Q: The target is a toxin from Bacteroidota, possibly a single domain of it: MAKVILRQEAIDDLNDIWDYTFEKWSEKQADRYYLTLKFACMQIGENPELGKQYDGINSNLLGLRTGKHIIFYQQIAEDEIEIIRILHERMDLKNRIDE

The starting minibinder is: ERRYELTLDDESFALLRAAMKAGRGSIIRITLRFPFDEDSDGFTAIFDFKDEESEEAAVDAIERAARRRR

Predicted starting complex, target first:
């Protein structure tokens, strides 16, 4: 059993993504994309090595590209992953993660 | 701090979204637990809310979403 923890900022990112995709497409399409992101979180929990390292931003930061977004995460224990942010690939990733 | 747990799958994942939307700004964290040995779509979402009012709003939103899906 893998634990994947969404911190508040990542929760807000997911809500923003749904609102954006709903505005652009439809509720059904927004929900489908949201499910895709949920599935990616599951995959990260099962295999944290899926993402690539983003050492230039933070030590031990990994990112997995899913659709148009990158799921940034860190392994915080053997069976625990923390999702830090979910950011669009065209964003200024360093500034958004550093705040 | 209030804890609320949902058991979900790919058919009911919209309930997770409904809870996250209703509790925006009041959810401290969400912990997702996935089974190890299966590619099952079942999972558990554990919400930690700041207060009881936020939890009640999330539960109300979940119930509304469940009725709409049926």
């Amino acid at each position: 059993m893998a634990k994947v923890i969404l911190r508040q900022e990542a929760i807000d990112d997911l809500n923003d993504i749904w609102d954006y995709t709903f505005e652009k497409w439809s509720e059904k399409q927004a929900d489908r994309y949201y499910l895709t992101l949920k599935f990616a979180c599951m995959q990260i929990g099962e295999n944290p090595e899926l993402g690539k390292q983003y050492d230039g931003i933070n030590s031990n930061l990994l990112g997995l590209r899913t659709g148009k977004h990158i799921i940034f995460y860190q392994q915080i224990a053997e069976d625990e992953i923390e999702i830090i942010r979910i950011l669009h690939e065209r964003m200024d990733l360093k500034n958004r993660i550093d705040e | 701090e209030r804890r609320y747990e949902l058991t979900l799958d790919d058919e009911s994942f919209a309930l997770l979204r409904a809870a996250m939307k209703a509790g925006r700004g009041s959810i401290i964290r969400i912990t997702l637990r996935f089974p190890f040995d299966e590619d099952s779509d079942g999972f558990t979402a554990i919400f930690d809310f700041k207060d009881e009012e936020s939890e009640e709003a999330a539960v109300d939103a979940i119930e509304r979403a469940a009725r709409r899906r049926r």

All structures and effects on binding here are computed, not measured.

Would the variant with Lys21 to Phe and Arg29 to Ile bind better or worse than the starting design?

A: Far worse, by prediction. Originally, binder Lys21 on the first helix grazes target Asn15, Trp18 and Asp19, while Arg29 on the second strand rests against target Ile5. The variant cannot be placed reliably, so its contacts offer no explanation.

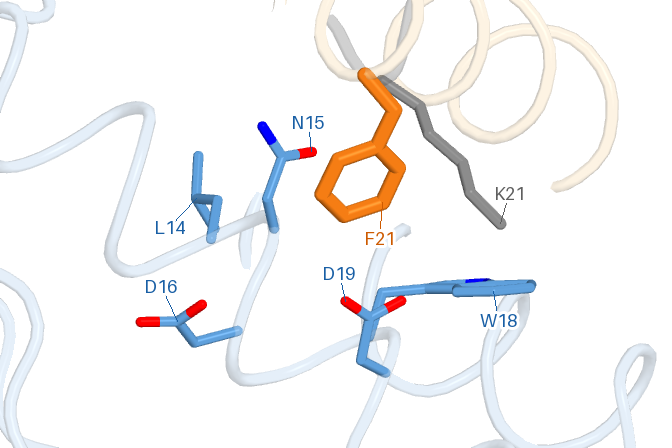
Lys21 to Phe, overlaid on the earlier pose, with the old side chain gray, the new one orange, and target residues including Asn15, Trp18 and Asp19 blue. Each close-up shows one of several predicted models, with close polar atoms joined by dashes; some don't hold up in repeat predictions, and the text doesn't count them.

Q: Is the variant with Leu32 to Ile and Phe34 to Tyr a weaker or stronger partner?

A: Weaker, the prediction suggests. Both positions keep their backbone hydrogen bonds, but strand residue 32 trades target Leu6 for Met42. Loop residue 34 retains target Met42 while losing Val4, Lys38 and Cys41, perhaps because a hydroxyl suits that largely nonpolar patch poorly.

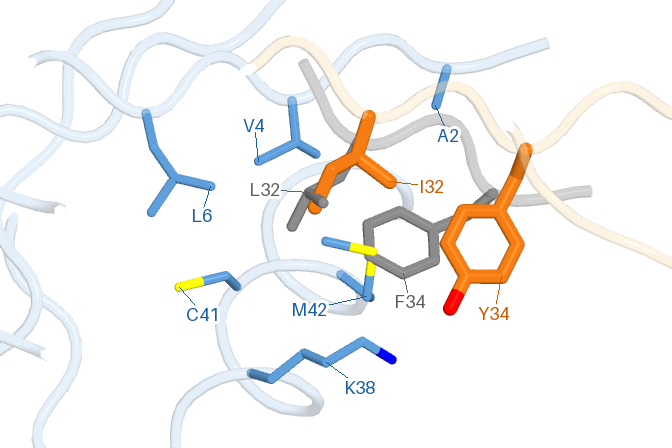
Leu32 to Ile and Phe34 to Tyr, with target Val4, Leu6, Lys38, Cys41 and Met42.

Q: Would you expect Phe13 to Leu and Arg17 to His to loosen the binder's hold?

A: No, the predicted hold is about the same, so the starting design stays. On the binder helix, residue 13 keeps target Tyr34 and Leu35 and exchanges Asp31 for Lys38. His17 gives up salt bridges to target Glu27 and Asp31 but touches Tyr34 as well as Trp18, which may compensate.

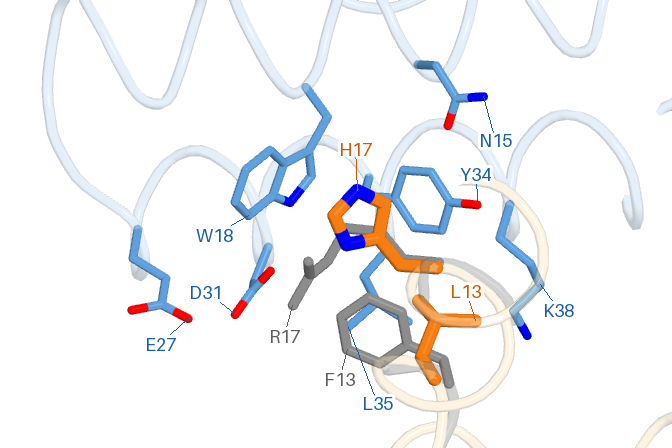
Phe13 to Leu and Arg17 to His, with target Trp18, Glu27, Asp31, Tyr34 and Leu35.

Q: How would Asp10 to Thr and Leu32 to Ala change the interaction?

A: They are predicted to weaken it greatly, leaving no dependable structure. Threonine removes the loop charge that paired with target Lys38, and alanine shortens the side chain that reached target Leu6. Either loss could matter.

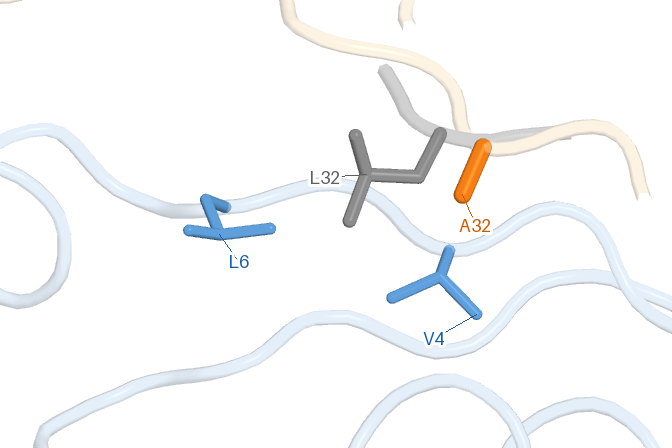
Leu32 to Ala, with target Val4 and Leu6.

Q: Should Arg17 to Ala with Leu32 to Ile be avoided?

A: Yes, predicted binding drops. Ala17 touches only target Tyr34, losing Trp18 and both salt bridges. Ile32 preserves leucine's contacts, which points toward position 17, although neither edit is tested alone.

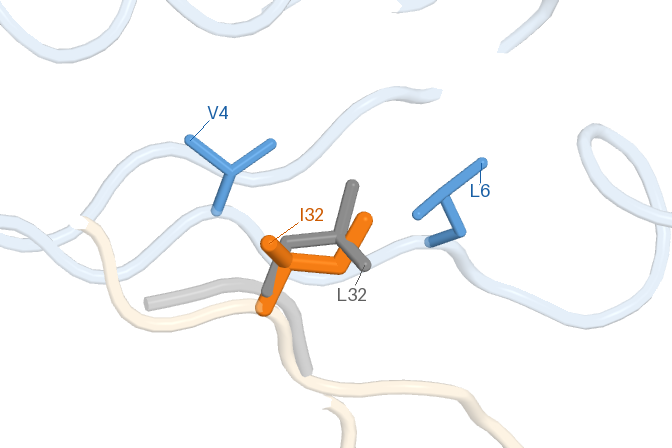
Leu32 to Ile, with target Val4 and Leu6.

Q: What happens to affinity with Phe13 to Ile and Phe36 to Glu?

A: Predicted affinity rises, and this becomes the running best. Ile13 covers target Asp31, Tyr34 and Leu35 as phenylalanine did, while loop residue 36 lets go of target Met1 and Ala2. The contacts do not clearly explain the gain.

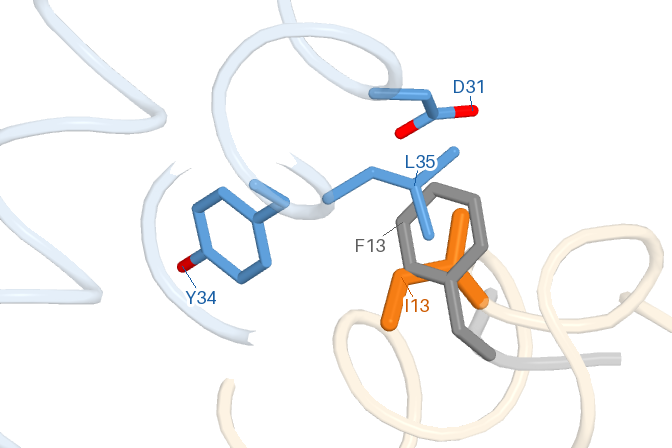
Phe13 to Ile, with target Asp31, Tyr34 and Leu35.

Q: Would the variant with Ala14 to Ser and Phe34 to Trp bind better or worse than the running best?

A: Much worse in the prediction, with no reliable placement. Helix residue Ala14 only brushes target Asp31, whereas binder Phe34 nestles among target Met1, Val4, Lys38, Cys41 and Met42. Tryptophan may be too bulky there.

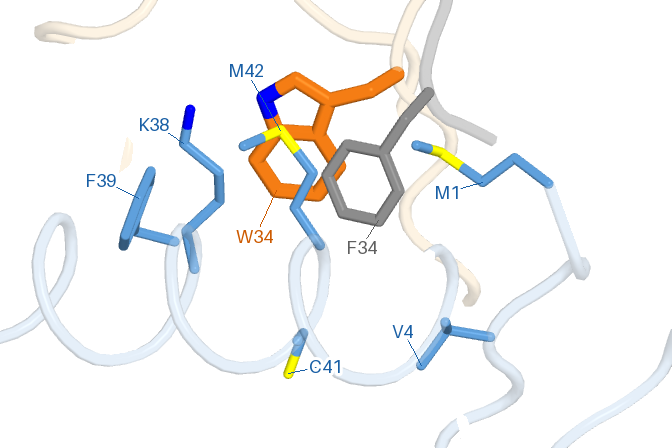
Phe34 to Trp, overlaid on the earlier pose, with target Val4, Lys38, Cys41 and Met42.

Q: Do Ile13 to Gly and Arg17 to His make a weaker or stronger partner?

A: A far weaker one, it appears from the prediction, and its position is uncertain. His17 was tolerated earlier, so suspicion falls on glycine, which removes the side chain facing target Tyr34 and Leu35 and tends to destabilize helices.

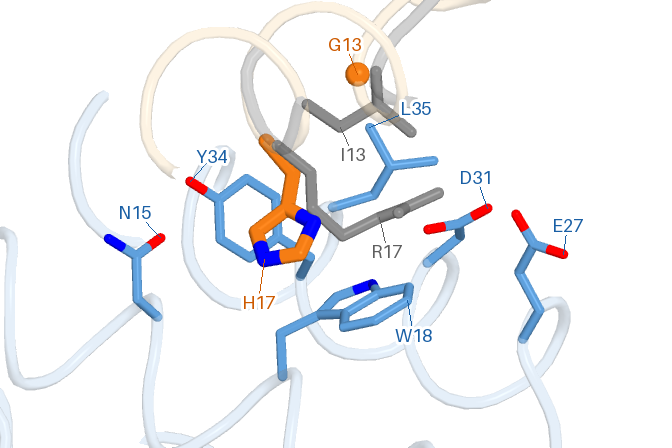
Ile13 to Gly and Arg17 to His, with target Trp18, Glu27, Asp31, Tyr34 and Leu35.

Q: Would you expect Ile13 to Asp and Arg24 to Lys to loosen the hold?

A: Yes, the modelled hold loosens sharply. Asp13 gains a salt bridge to target Lys38 but sets a charge against Tyr34 and Leu35, probably at a cost. In the binder loop, Lys24 keeps target Asp19 while losing Asp16 and Asn15.

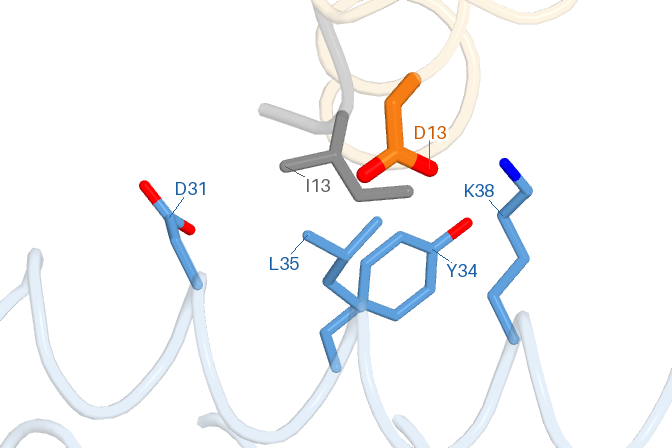
Ile13 to Asp, with target Asp31, Tyr34, Leu35 and Lys38.

Q: How would Leu32 to Glu and Lys50 to Arg change the interaction?

A: They would weaken it severely, by prediction, and no trustworthy arrangement emerges. Loop residue Lys50 scarcely reaches target Gln8, but Leu32 lies against target Leu6 and Cys41. Burying a charge there is the likelier problem.

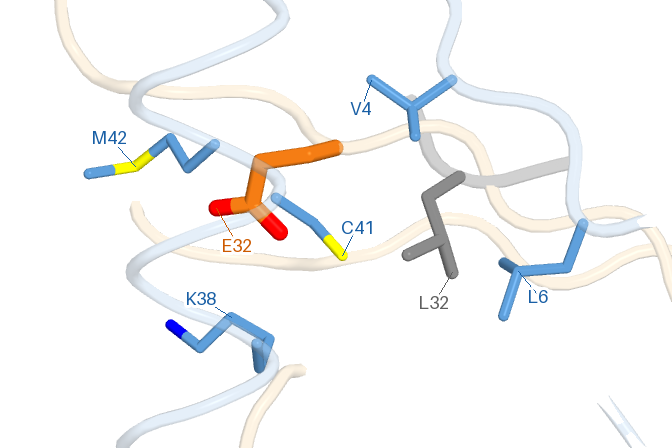
Leu32 to Glu, overlaid on the earlier pose, with target Val4, Leu6 and Cys41.

Q: Should Pro35 to Gln with Arg68 to Phe be avoided?

A: Yes, computed binding drops steeply, though neither loop position makes much contact before or after. Elsewhere, binder Phe34 loses target Val4, and binder Ile30 loses target Leu6. Proline may help hold the neighboring strand in position.

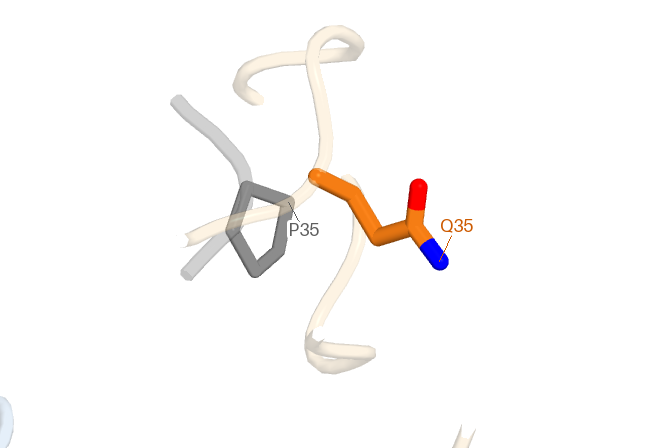
Pro35 to Gln, with no target residue close enough to draw.

Q: What happens to affinity with Ile13 to Tyr and Phe43 to Arg?

A: Predicted affinity falls a long way. Tyr13 only skims the target, and residue 43, on the third strand, moves from target Lys38 to Met42. Binder Asp10 and Phe34 also lose that lysine, suggesting wider disruption around it.

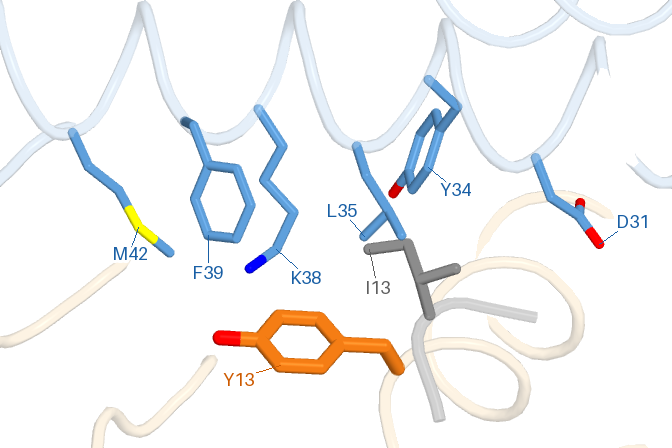
Ile13 to Tyr, with target Asp31, Tyr34, Leu35, Lys38 and Met42.

Q: Would the variant with Arg17 to His and Arg29 to His bind better or worse than the running best?

A: Better, by prediction, and both edits carry forward. His17 stays against target Trp18 and Tyr34 without arginine's salt bridges, His29 keeps target Ile5, and binder Met20 adds packing against target Asn15. Histidine's ring may suit the aromatic pair, but neither edit can take sole credit.

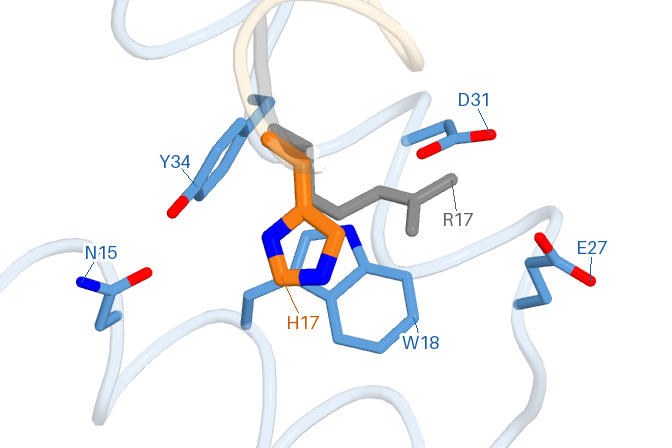
Arg17 to His, with target Trp18, Glu27, Asp31 and Tyr34.

Q: Is the variant with Ile27 to Lys and Asp41 to Ile a weaker or stronger partner?

A: Much weaker, as modelled, with no convincing fit. Of these loop residues, Ile27 leans on target Ile11, while Asp41 just grazes target Lys38. Replacing a nonpolar contact with a charge may hurt, as may removing an acid near that lysine.

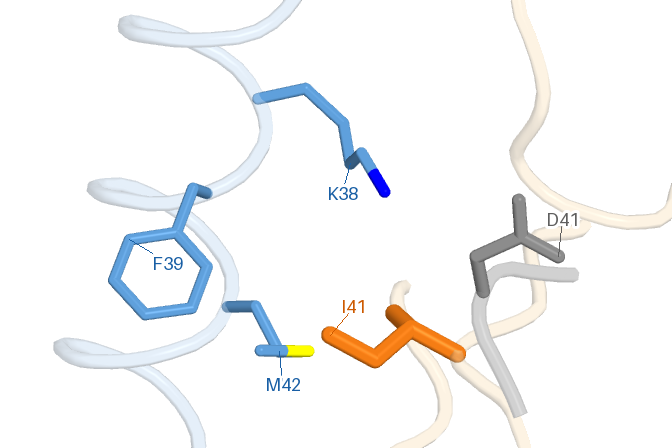
Asp41 to Ile, overlaid on the earlier pose, with target Lys38, Phe39 and Met42.

Q: Would you expect Ala14 to Ser and Asp39 to Arg to loosen the hold?

A: Yes, the predicted hold loosens greatly. Residue 14 still brushes target Asp31, and loop residue 39 has no lasting contact either way. Binder Arg24 loses target Asn15 and binder Ile30 loses target Leu6, but the link to the edits is unclear.

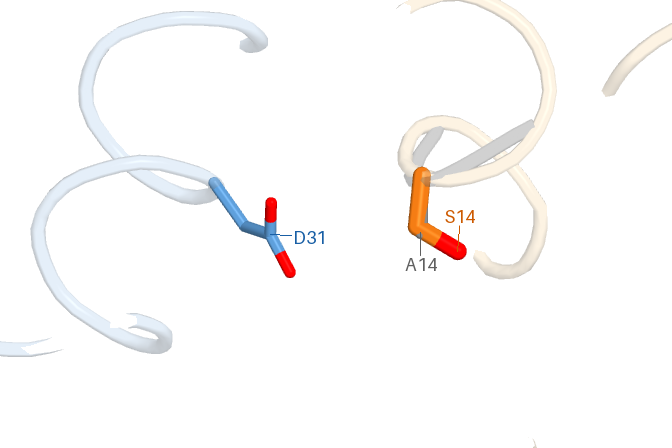
Ala14 to Ser, with target Asp31.

Q: How would Ile13 to Val and Ile30 to Gln change the interaction?

A: They are expected to weaken it sharply, and the variant has no reliable pose. Valine trims the side chain facing target Leu35. Glutamine puts a polar group where the binder strand met target Leu6 and Ile11, plausibly the greater cost.

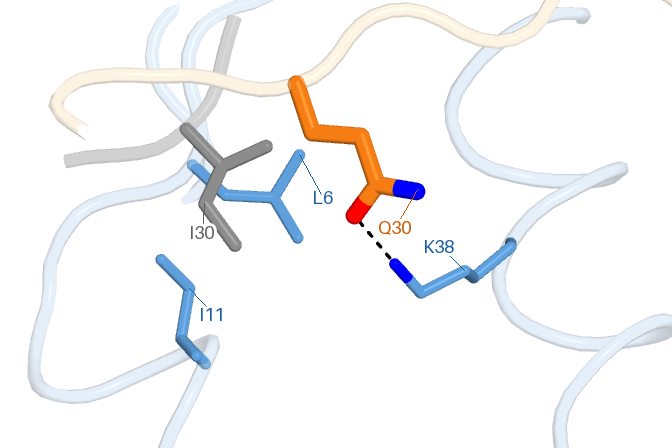
Ile30 to Gln, with target Leu6, Ile11 and Lys38.

Q: Should Arg24 to Leu with Ile30 to Leu be avoided?

A: Yes, predicted binding drops heavily. Leu24 still touches target Asn15 but cannot form arginine's salt bridges to Asp12 and Asp16. Leu30 keeps target Ile11 and the backbone bond to Leu6, yet its side chain no longer packs against that leucine.

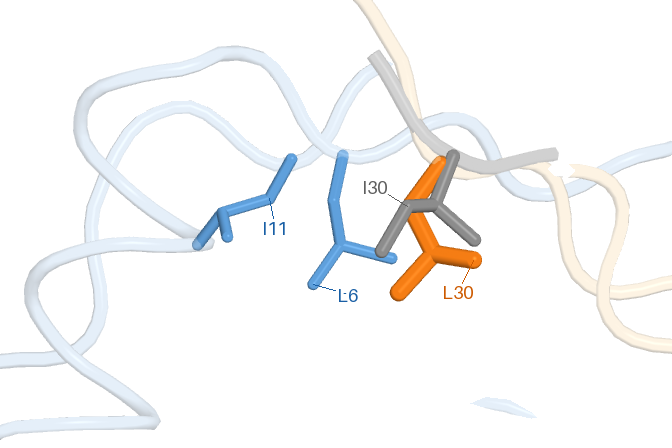
Ile30 to Leu, with target Leu6 and Ile11.

Q: What happens to affinity with Met20 to Ile and Lys21 to Asn?

A: Computed affinity holds about steady, so the running best stays. Helix residue Met20 sits against target Ile11, Leu14, Asn15 and Tyr34, which isoleucine only skims, and residue 21 remains marginal. The contacts do not explain why this costs so little.

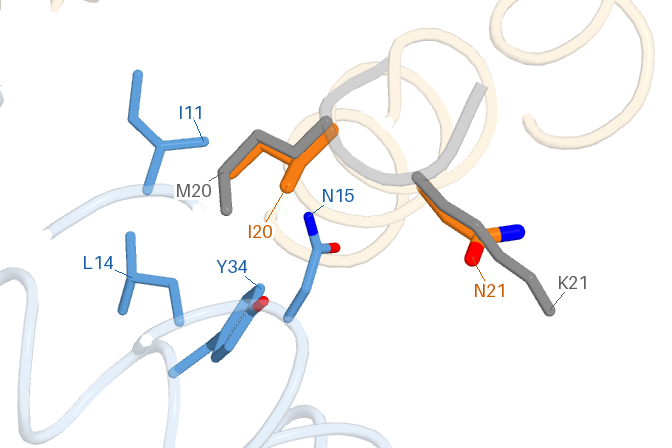
Met20 to Ile and Lys21 to Asn, with target Ile11, Leu14, Asn15 and Tyr34.

Q: Which design is best overall?

A: The one carrying Phe13 to Ile, Arg17 to His, Arg29 to His and Phe36 to Glu. It is predicted to bind far better than the start, with a confidently modelled interface.

Its sequence is: ERRYELTLDDESIALLHAAMKAGRGSIIHITLRFPEDEDSDGFTAIFDFKDEESEEAAVDAIERAARRRR

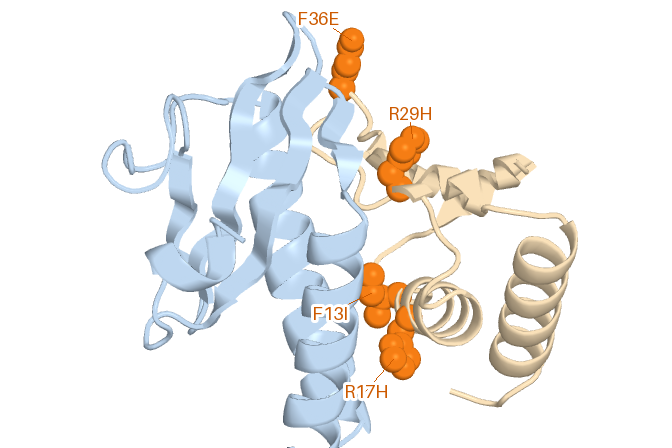
The whole complex, with the target pale blue, the binder pale orange, and side chains that differ from the start as orange spheres.

Q: What does this target want from a binder?

A: The predictions favor a binder strand whose backbone pairs with target Val4 and Leu6, supported by nonpolar Ile27, Ile30, Leu32 and Phe34 on the binder. On the binder helix, they favor a medium-sized hydrophobic residue at 13, histidine at 17 against target Trp18 and Tyr34, and a nonpolar side chain at 20. They also favor keeping binder Arg24 beside the target's aspartates, binder Asp10 and Phe43 beside target Lys38, and Pro35 in the binder loop.

They disfavor polar or charged side chains at binder positions 27, 30 and 32, larger rings at 34, serine at 14, and glycine, aspartate or tyrosine at 13. Even variants swapping leucine and isoleucine at 30 or 32 fare worse. Because the edits come in pairs, each single-position preference remains an inference.